The starting design is an 83-residue helical minibinder that lies against its target, a nuclear transport factor 2 family protein from Phyllobacteriaceae. All structures and binding effects here are computed rather than measured, and may be mistaken.

Target sequence: MAIANMIGATVQNTSPSAVLQAYVDGSRDLDCTKLVKCFHPKAIMTGILVDKPIAGTPELYLADIDRMASQGVSNEGYEARIESLIVKGSVASATVIMSGLAGLNFNDFMHLVEEDGHWSIISKLFTTV

Starting design: SPPTPEDEEAFRERFLKLARENPGKTMEEVMRATLRELREEGGSPIAQLAANPELTPEQFGYVFLFLSKMARLLKAEFERIRQ

The binder's fourth helix lays Phe60 and Phe64 across a largely hydrophobic patch, while its second helix meets the target loop carrying Val50 and Asp51. Each round swaps binder residues in the best design so far, called the template.

## Round 1

Tryptophan goes in place of Arg32, alanine in place of Glu58 and leucine in place of Phe64. On the target, the arginine hydrogen-bonds to Val50's backbone, the glutamate grazes Arg67, and the phenylalanine nestles among Leu49, Asp64, Met68, Leu104 and Phe106.

On this prediction, the swaps would make binding far weaker. No reliable bound structure emerges, so the cause is unclear.

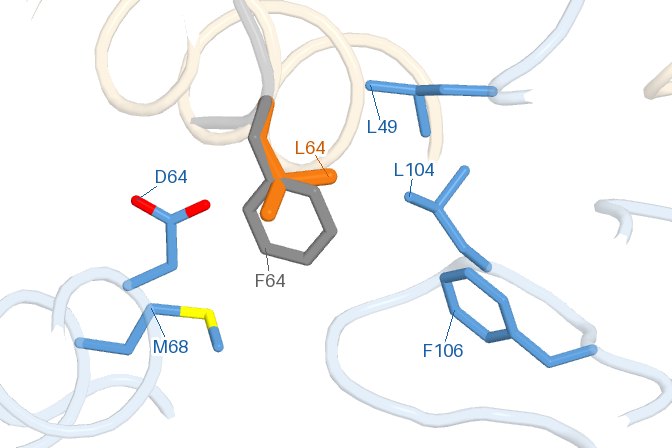
Leucine in place of Phe64, overlaid on the earlier pose near target Leu49 and Phe106 (old side chain gray, new orange, target blue). Each close-up shows one of several predicted models, with close polar atoms joined by dashes; the text follows the consensus of the predictions, so the two can differ.

## Round 2

Aspartate goes in place of Gly61, which skims target Asp64 and Arg67, and arginine in place of Leu65, which touches target Arg67 and Met68.

The predicted effect is strongly unfavorable. The binder's placement becomes uncertain, though each new charge may be repelled by a like charge nearby.

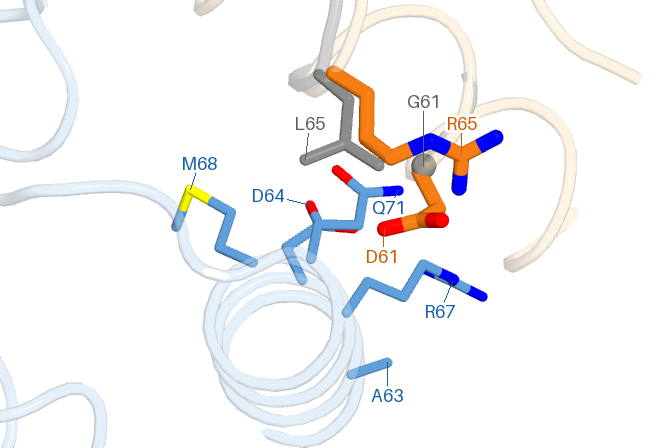
Binder Arg65 and Asp61 swaps, overlaid on the earlier pose near target Asp64 and Arg67.

## Round 3

Lysine goes in place of Arg39, which salt-bridges to target Asp51, and leucine in place of Ser68, which hydrogen-bonds to target Ala102's backbone.

The pair is predicted to underperform the template badly. Without a dependable structure, crowding by the leucine is only a guess.

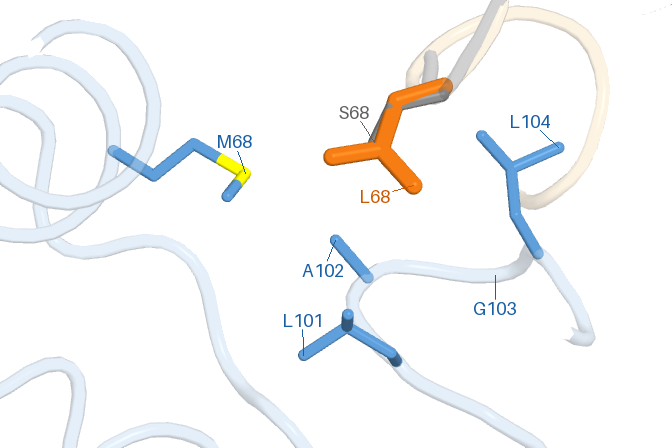
Leucine in place of Ser68, overlaid on the earlier pose near target Ala102 and Leu104.

## Round 4

Tyrosine goes in place of Leu55, a loop residue without lasting target contact, and alanine in place of Ser68, the partner of target Ala102.

Under these swaps, predicted binding is better, and both enter the template. The tyrosine touches target Lys52 and Leu60 and hydrogen-bonds to target Ala55's backbone. The alanine's methyl tucks against target Ala102 and Leu104. Either could explain the gain.

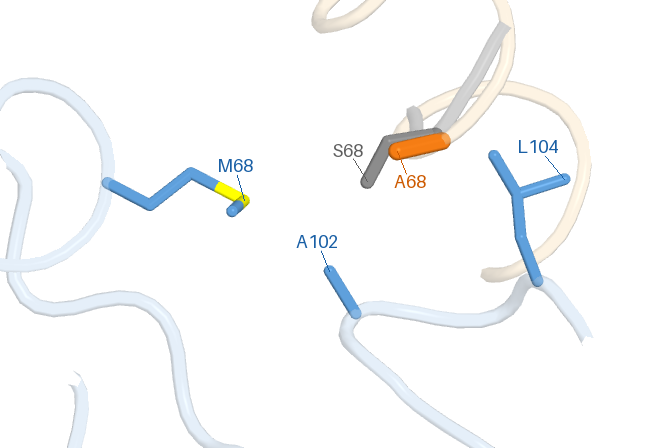
Alanine in place of Ser68, with target Met68, Ala102 and Leu104.

## Round 5

Arginine goes in place of Tyr55, which rests on target Lys52 and Leu60, and phenylalanine in place of Leu65, beside target Arg67 and Met68.

The prediction is that binding would be much weaker. No convincing complex forms, leaving repulsion between the new arginine and target Lys52 as speculation.

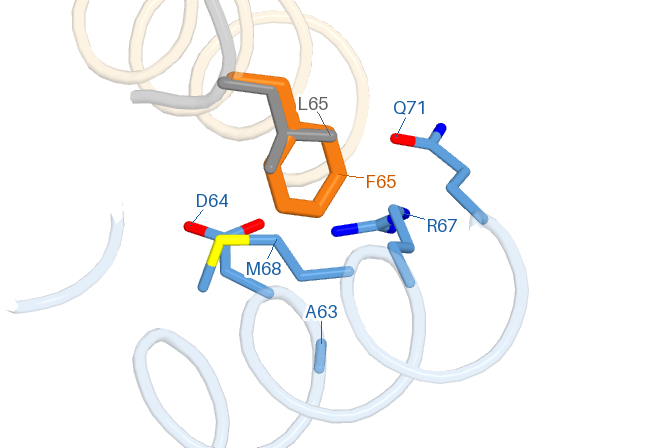
Phenylalanine in place of Leu65, overlaid on the earlier pose near target Arg67 and Met68.

## Round 6

Arginine again goes in place of Tyr55, beside target Lys52, now with tyrosine in place of Phe64, in the hydrophobic patch.

The computed effect is very unfavorable, with no trustworthy placement. Burying a hydroxyl may be costly, but the arginine could equally be responsible.

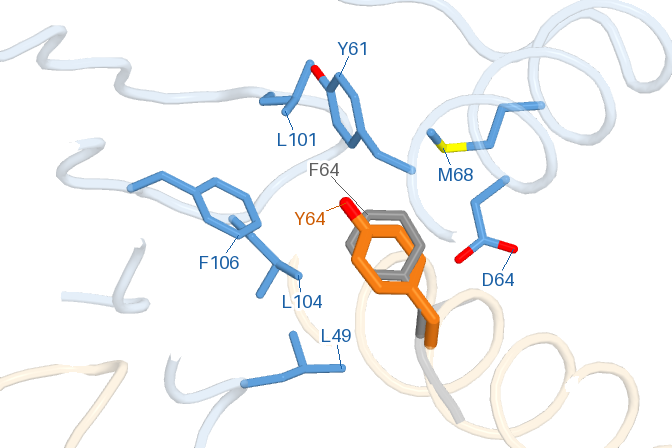
Tyrosine in place of Phe64, overlaid on the earlier pose near target Leu49, Met68 and Phe106.

## Round 7

Isoleucine goes in place of Phe64 in the patch, methionine in place of Leu67 beside target Val50, and tryptophan in place of Ala68 beside target Ala102 and Leu104.

The set is predicted to fall far short of the template. Its position is unresolved, though tryptophan plausibly overfills alanine's space.

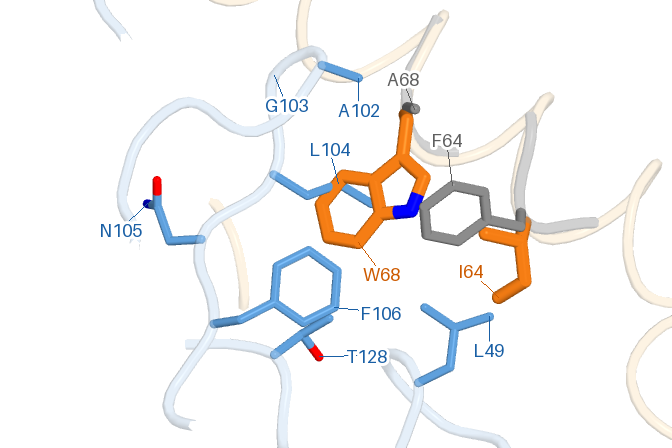
Binder Trp68 and Ile64 swaps, overlaid on the earlier pose near target Leu49, Ala102 and Leu104.

## Round 8

On the fourth helix, aspartate goes in place of Tyr62, which has no consistent target partner, and leucine in place of Val63, which just reaches target Leu49.

With these swaps, modelled binding is far better, and both join the template. The aspartate salt-bridges to target Arg67, while the longer leucine meets target Leu49 and Lys52. Charge pairing and fuller packing may both contribute.

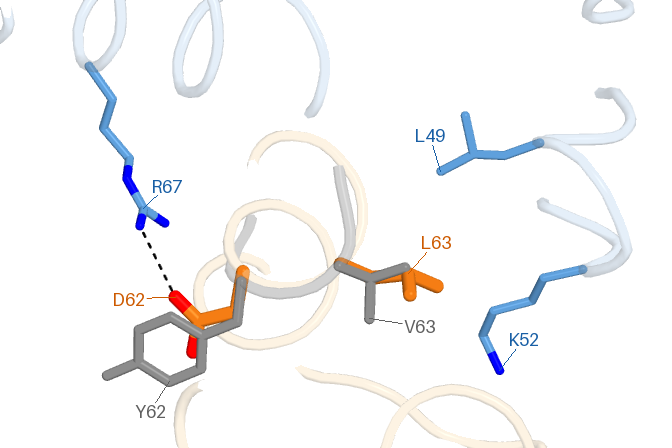
Binder Leu63 and Asp62 swaps, with target Leu49, Lys52 and Arg67.

## Round 9

Phenylalanine goes in place of both Asn52, a loop residue whose backbone hydrogen-bonds to target Lys52, and Leu65, which leans on target Arg67 and Met68.

On this prediction, binding would be far weaker. Those contacts survive, and binder Phe65 also reaches target Asp64, so the contacts do not explain the drop.

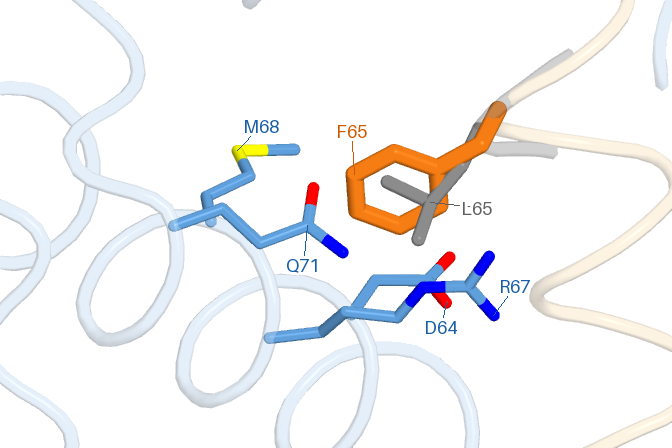
Phenylalanine in place of Leu65, with target Asp64, Arg67 and Met68.

## Round 10

Phenylalanine goes in place of Leu49, alanine in place of Leu63 and glutamate in place of Arg72. On the target, the first old residue brushes Lys52, the second touches Leu49 and Lys52, and the third hydrogen-bonds to Ala102's backbone.

The expected effect is unfavorable. The phenylalanine engages target Lys52, but the alanine loses contact and the glutamate keeps only target Gly103. The losses probably outweigh the gain.

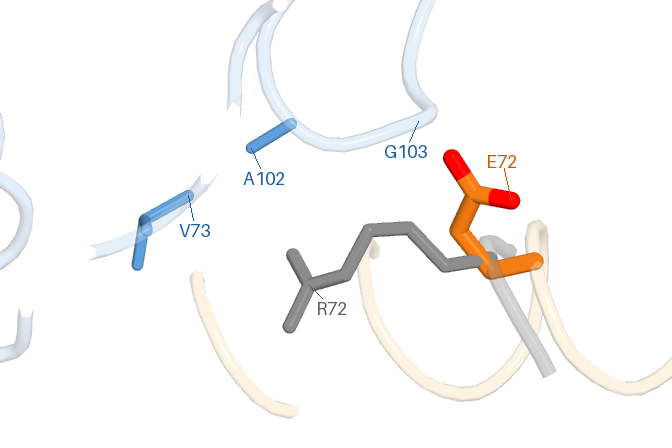
Glutamate in place of Arg72, with target Ala102 and Gly103.

## Round 11

Glutamine goes in place of Glu28, which hydrogen-bonds to target Thr128, and leucine in place of Phe60, which spans target Leu49, Ile54, Leu60 and Asp64.

The pair is predicted to trail the template. Glutamine keeps its bond and adds another, while leucine reaches only target Ile54 and Leu60, making the missing ring the likelier cause.

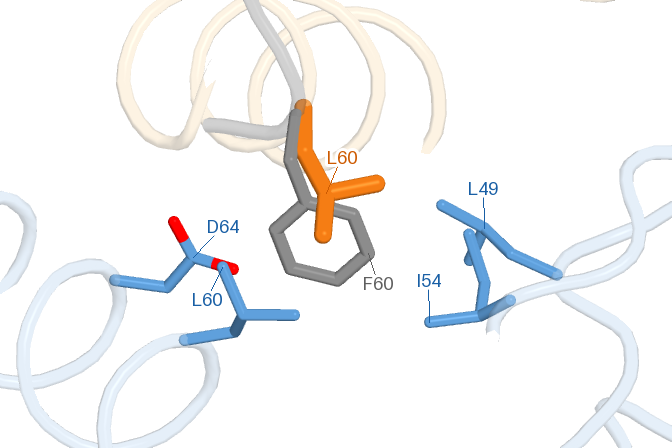
Leucine in place of Phe60, with target Leu49, Ile54, Leu60 and Asp64.

## Round 12

Glutamine goes in place of Asn52, backbone-bonded to target Lys52, and tyrosine in place of Glu58, at the fringe of target Arg67.

Under these swaps, computed binding is much worse. The backbone bond persists, and the new tyrosine finds no stable partner. Binder Tyr55 trades target Lys52 and Ala55 for Thr46 and Pro53, and binder Pro57 leaves target Leu60, suggesting an unhelpful loop shift.

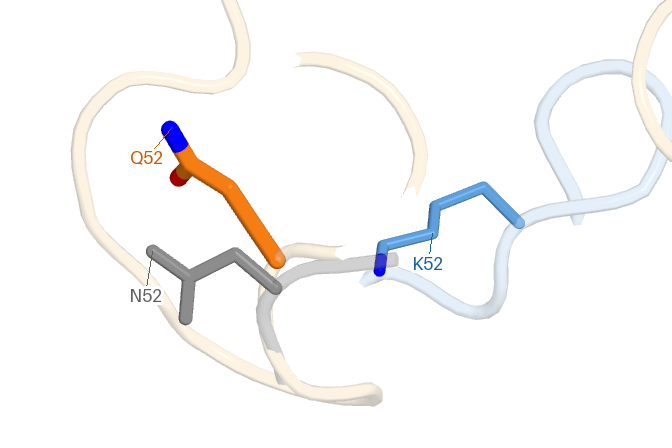
Glutamine in place of Asn52, with target Lys52.

## Round 13

Histidine goes in place of Phe60 in the patch, leucine in place of Asp62, paired with target Arg67, and isoleucine in place of Arg72, bonded to target Ala102.

As modelled, this would weaken binding. Histidine hydrogen-bonds to target Asp64 but covers less of the patch, and both the salt bridge and the bond to target Ala102 disappear. Any of these losses could matter.

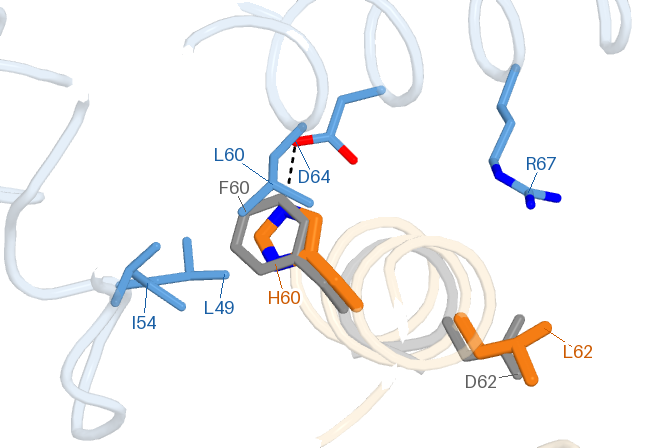
Binder His60 and Leu62 swaps, with target Leu60, Asp64 and Arg67.

## Round 14

Valine goes in place of Phe64, central in the patch, and isoleucine in place of Ala71, which lightly touches target Gly103 and Leu104.

The predicted effect is sharply unfavorable. Isoleucine settles against target Leu104, but valine misses target Met68 and Phe106, probably leaving the ring's space unfilled.

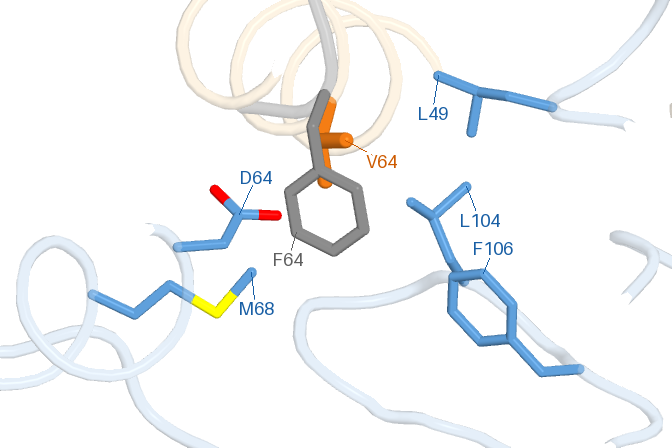
Valine in place of Phe64, with target Leu49, Met68 and Phe106.

## Round 15

Glutamine goes in place of Leu35, threonine in place of Arg36 and aspartate in place of Pro57. On the target, the leucine covers Val50 and Asp51, the arginine grazes Asp51, and the proline touches Leu60.

The set is predicted to lag far behind the template. Glutamine loses target Val50 while the other contacts persist. Polar groups facing greasy surfaces may be the problem.

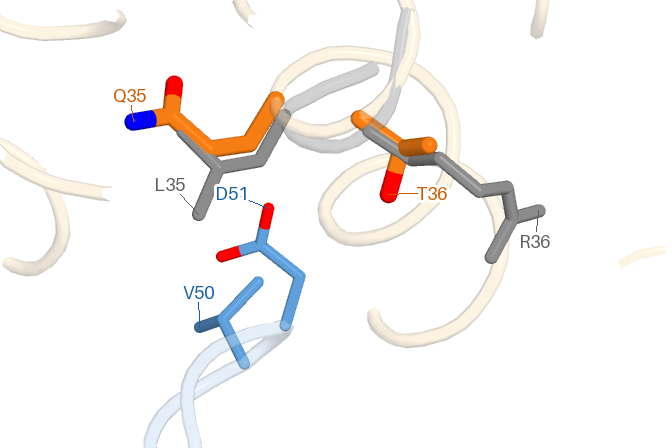
Binder Gln35 and Thr36 swaps, with target Val50 and Asp51.

## Round 16

Proline goes in place of Asp62, the charge partner of target Arg67, and glutamine in place of Leu65, against target Arg67 and Met68.

With this pair, expected binding is far worse. Glutamine hydrogen-bonds to target Asp64's backbone, but the salt bridge vanishes and binder Leu63 leaves target Leu49. Proline may also distort the helix.

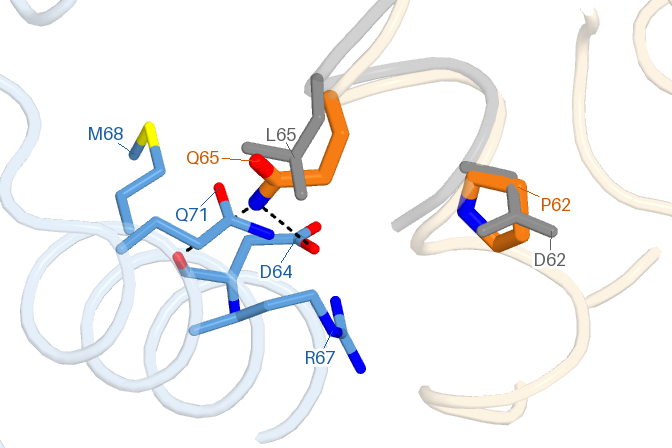
Binder Gln65 and Pro62 swaps, with target Asp64, Arg67 and Met68.

## Round 17

Alanine goes in place of Asn52, leucine in place of Tyr55 and glutamine in place of Leu65. On the target, the asparagine's backbone bonds to Lys52, the tyrosine engages Lys52, Ile54 and Ala55, and the outgoing leucine touches Arg67 and Met68.

On this prediction, binding would be stronger, and all three enter the template. Alanine keeps the backbone bond, leucine touches target Lys52, and glutamine hydrogen-bonds to target Asp64 while meeting target Met68. Binder Arg36 also gains a salt bridge to target Asp51. The new polar contacts may help, though no swap is isolated. Glutamine's acceptance here points to proline as the trouble in round 16.

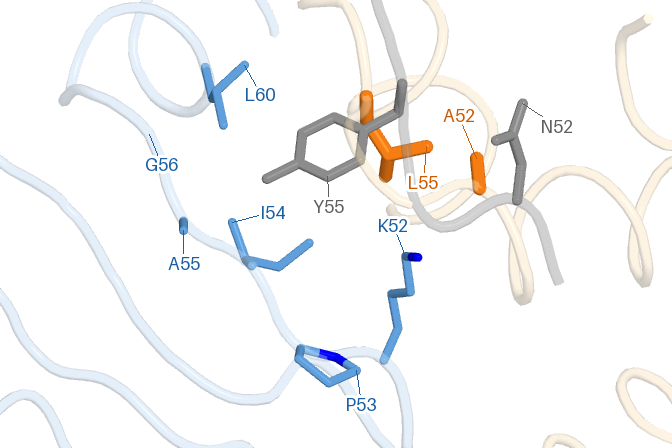
Binder Leu55 and Ala52 swaps, with target Lys52, Ile54 and Ala55.

## Round 18

Alanine goes in place of Arg36, now paired with target Asp51, and valine in place of Leu63, against target Leu49 and Lys52.

The computed effect is heavily unfavorable. Alanine loses the salt bridge and valine scarcely reaches target Leu49, so both side chains seem too short.

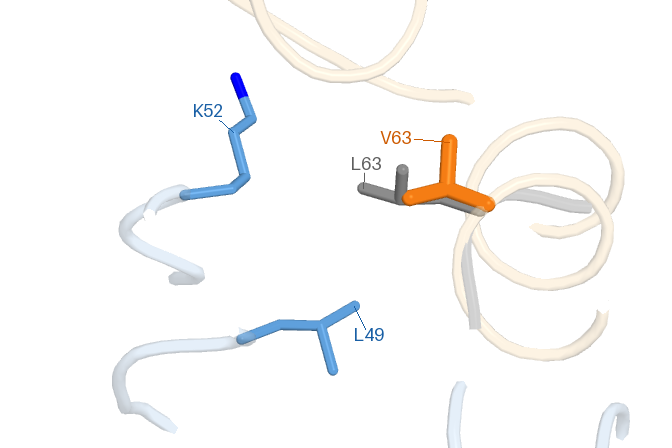
Valine in place of Leu63, with target Leu49 and Lys52.

## What the target favors

The best design comes from round 17, with a confidently modelled interface and far better predicted binding than the start. It carries Ala52, Asp62, Leu63, Gln65 and Ala68, with position 55 back to its original leucine.

Final design: SPPTPEDEEAFRERFLKLARENPGKTMEEVMRATLRELREEGGSPIAQLAAAPELTPEQFGDLFQFLAKMARLLKAEFERIRQ

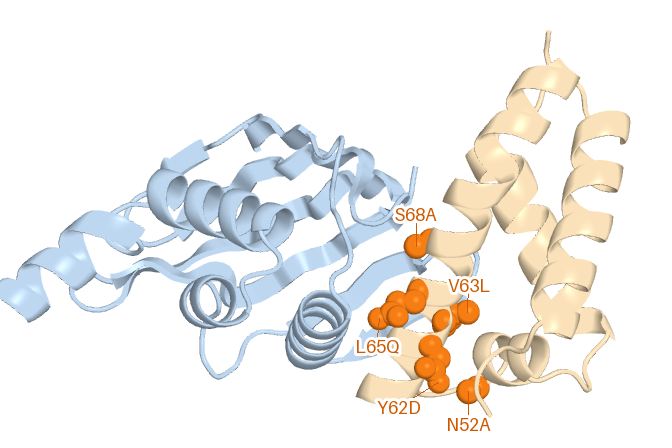
The final complex, with the target pale blue, the binder pale orange and side chains changed from the start as orange spheres.

The predictions favor a hydrophobic core on the binder's fourth helix: phenylalanines at 60 and 64, leucine at 63, and a small residue at 68 against the target's Ala102 loop. Binder Leu35 and Leu67 cover target Val50.

Around that core, they favor matched polar partners: binder Asp62 for target Arg67, binder Arg36 and Arg39 for target Asp51, binder Gln65 for target Asp64, and binder Arg72 for target Ala102's backbone. Binder position 52 bonds through its backbone, so alanine appears sufficient.

They disfavor replacing either phenylalanine, shortening 63, adding bulk at 52, 65 or 68, and giving up the charge at 62. Since every swap came with others, these preferences remain inferences.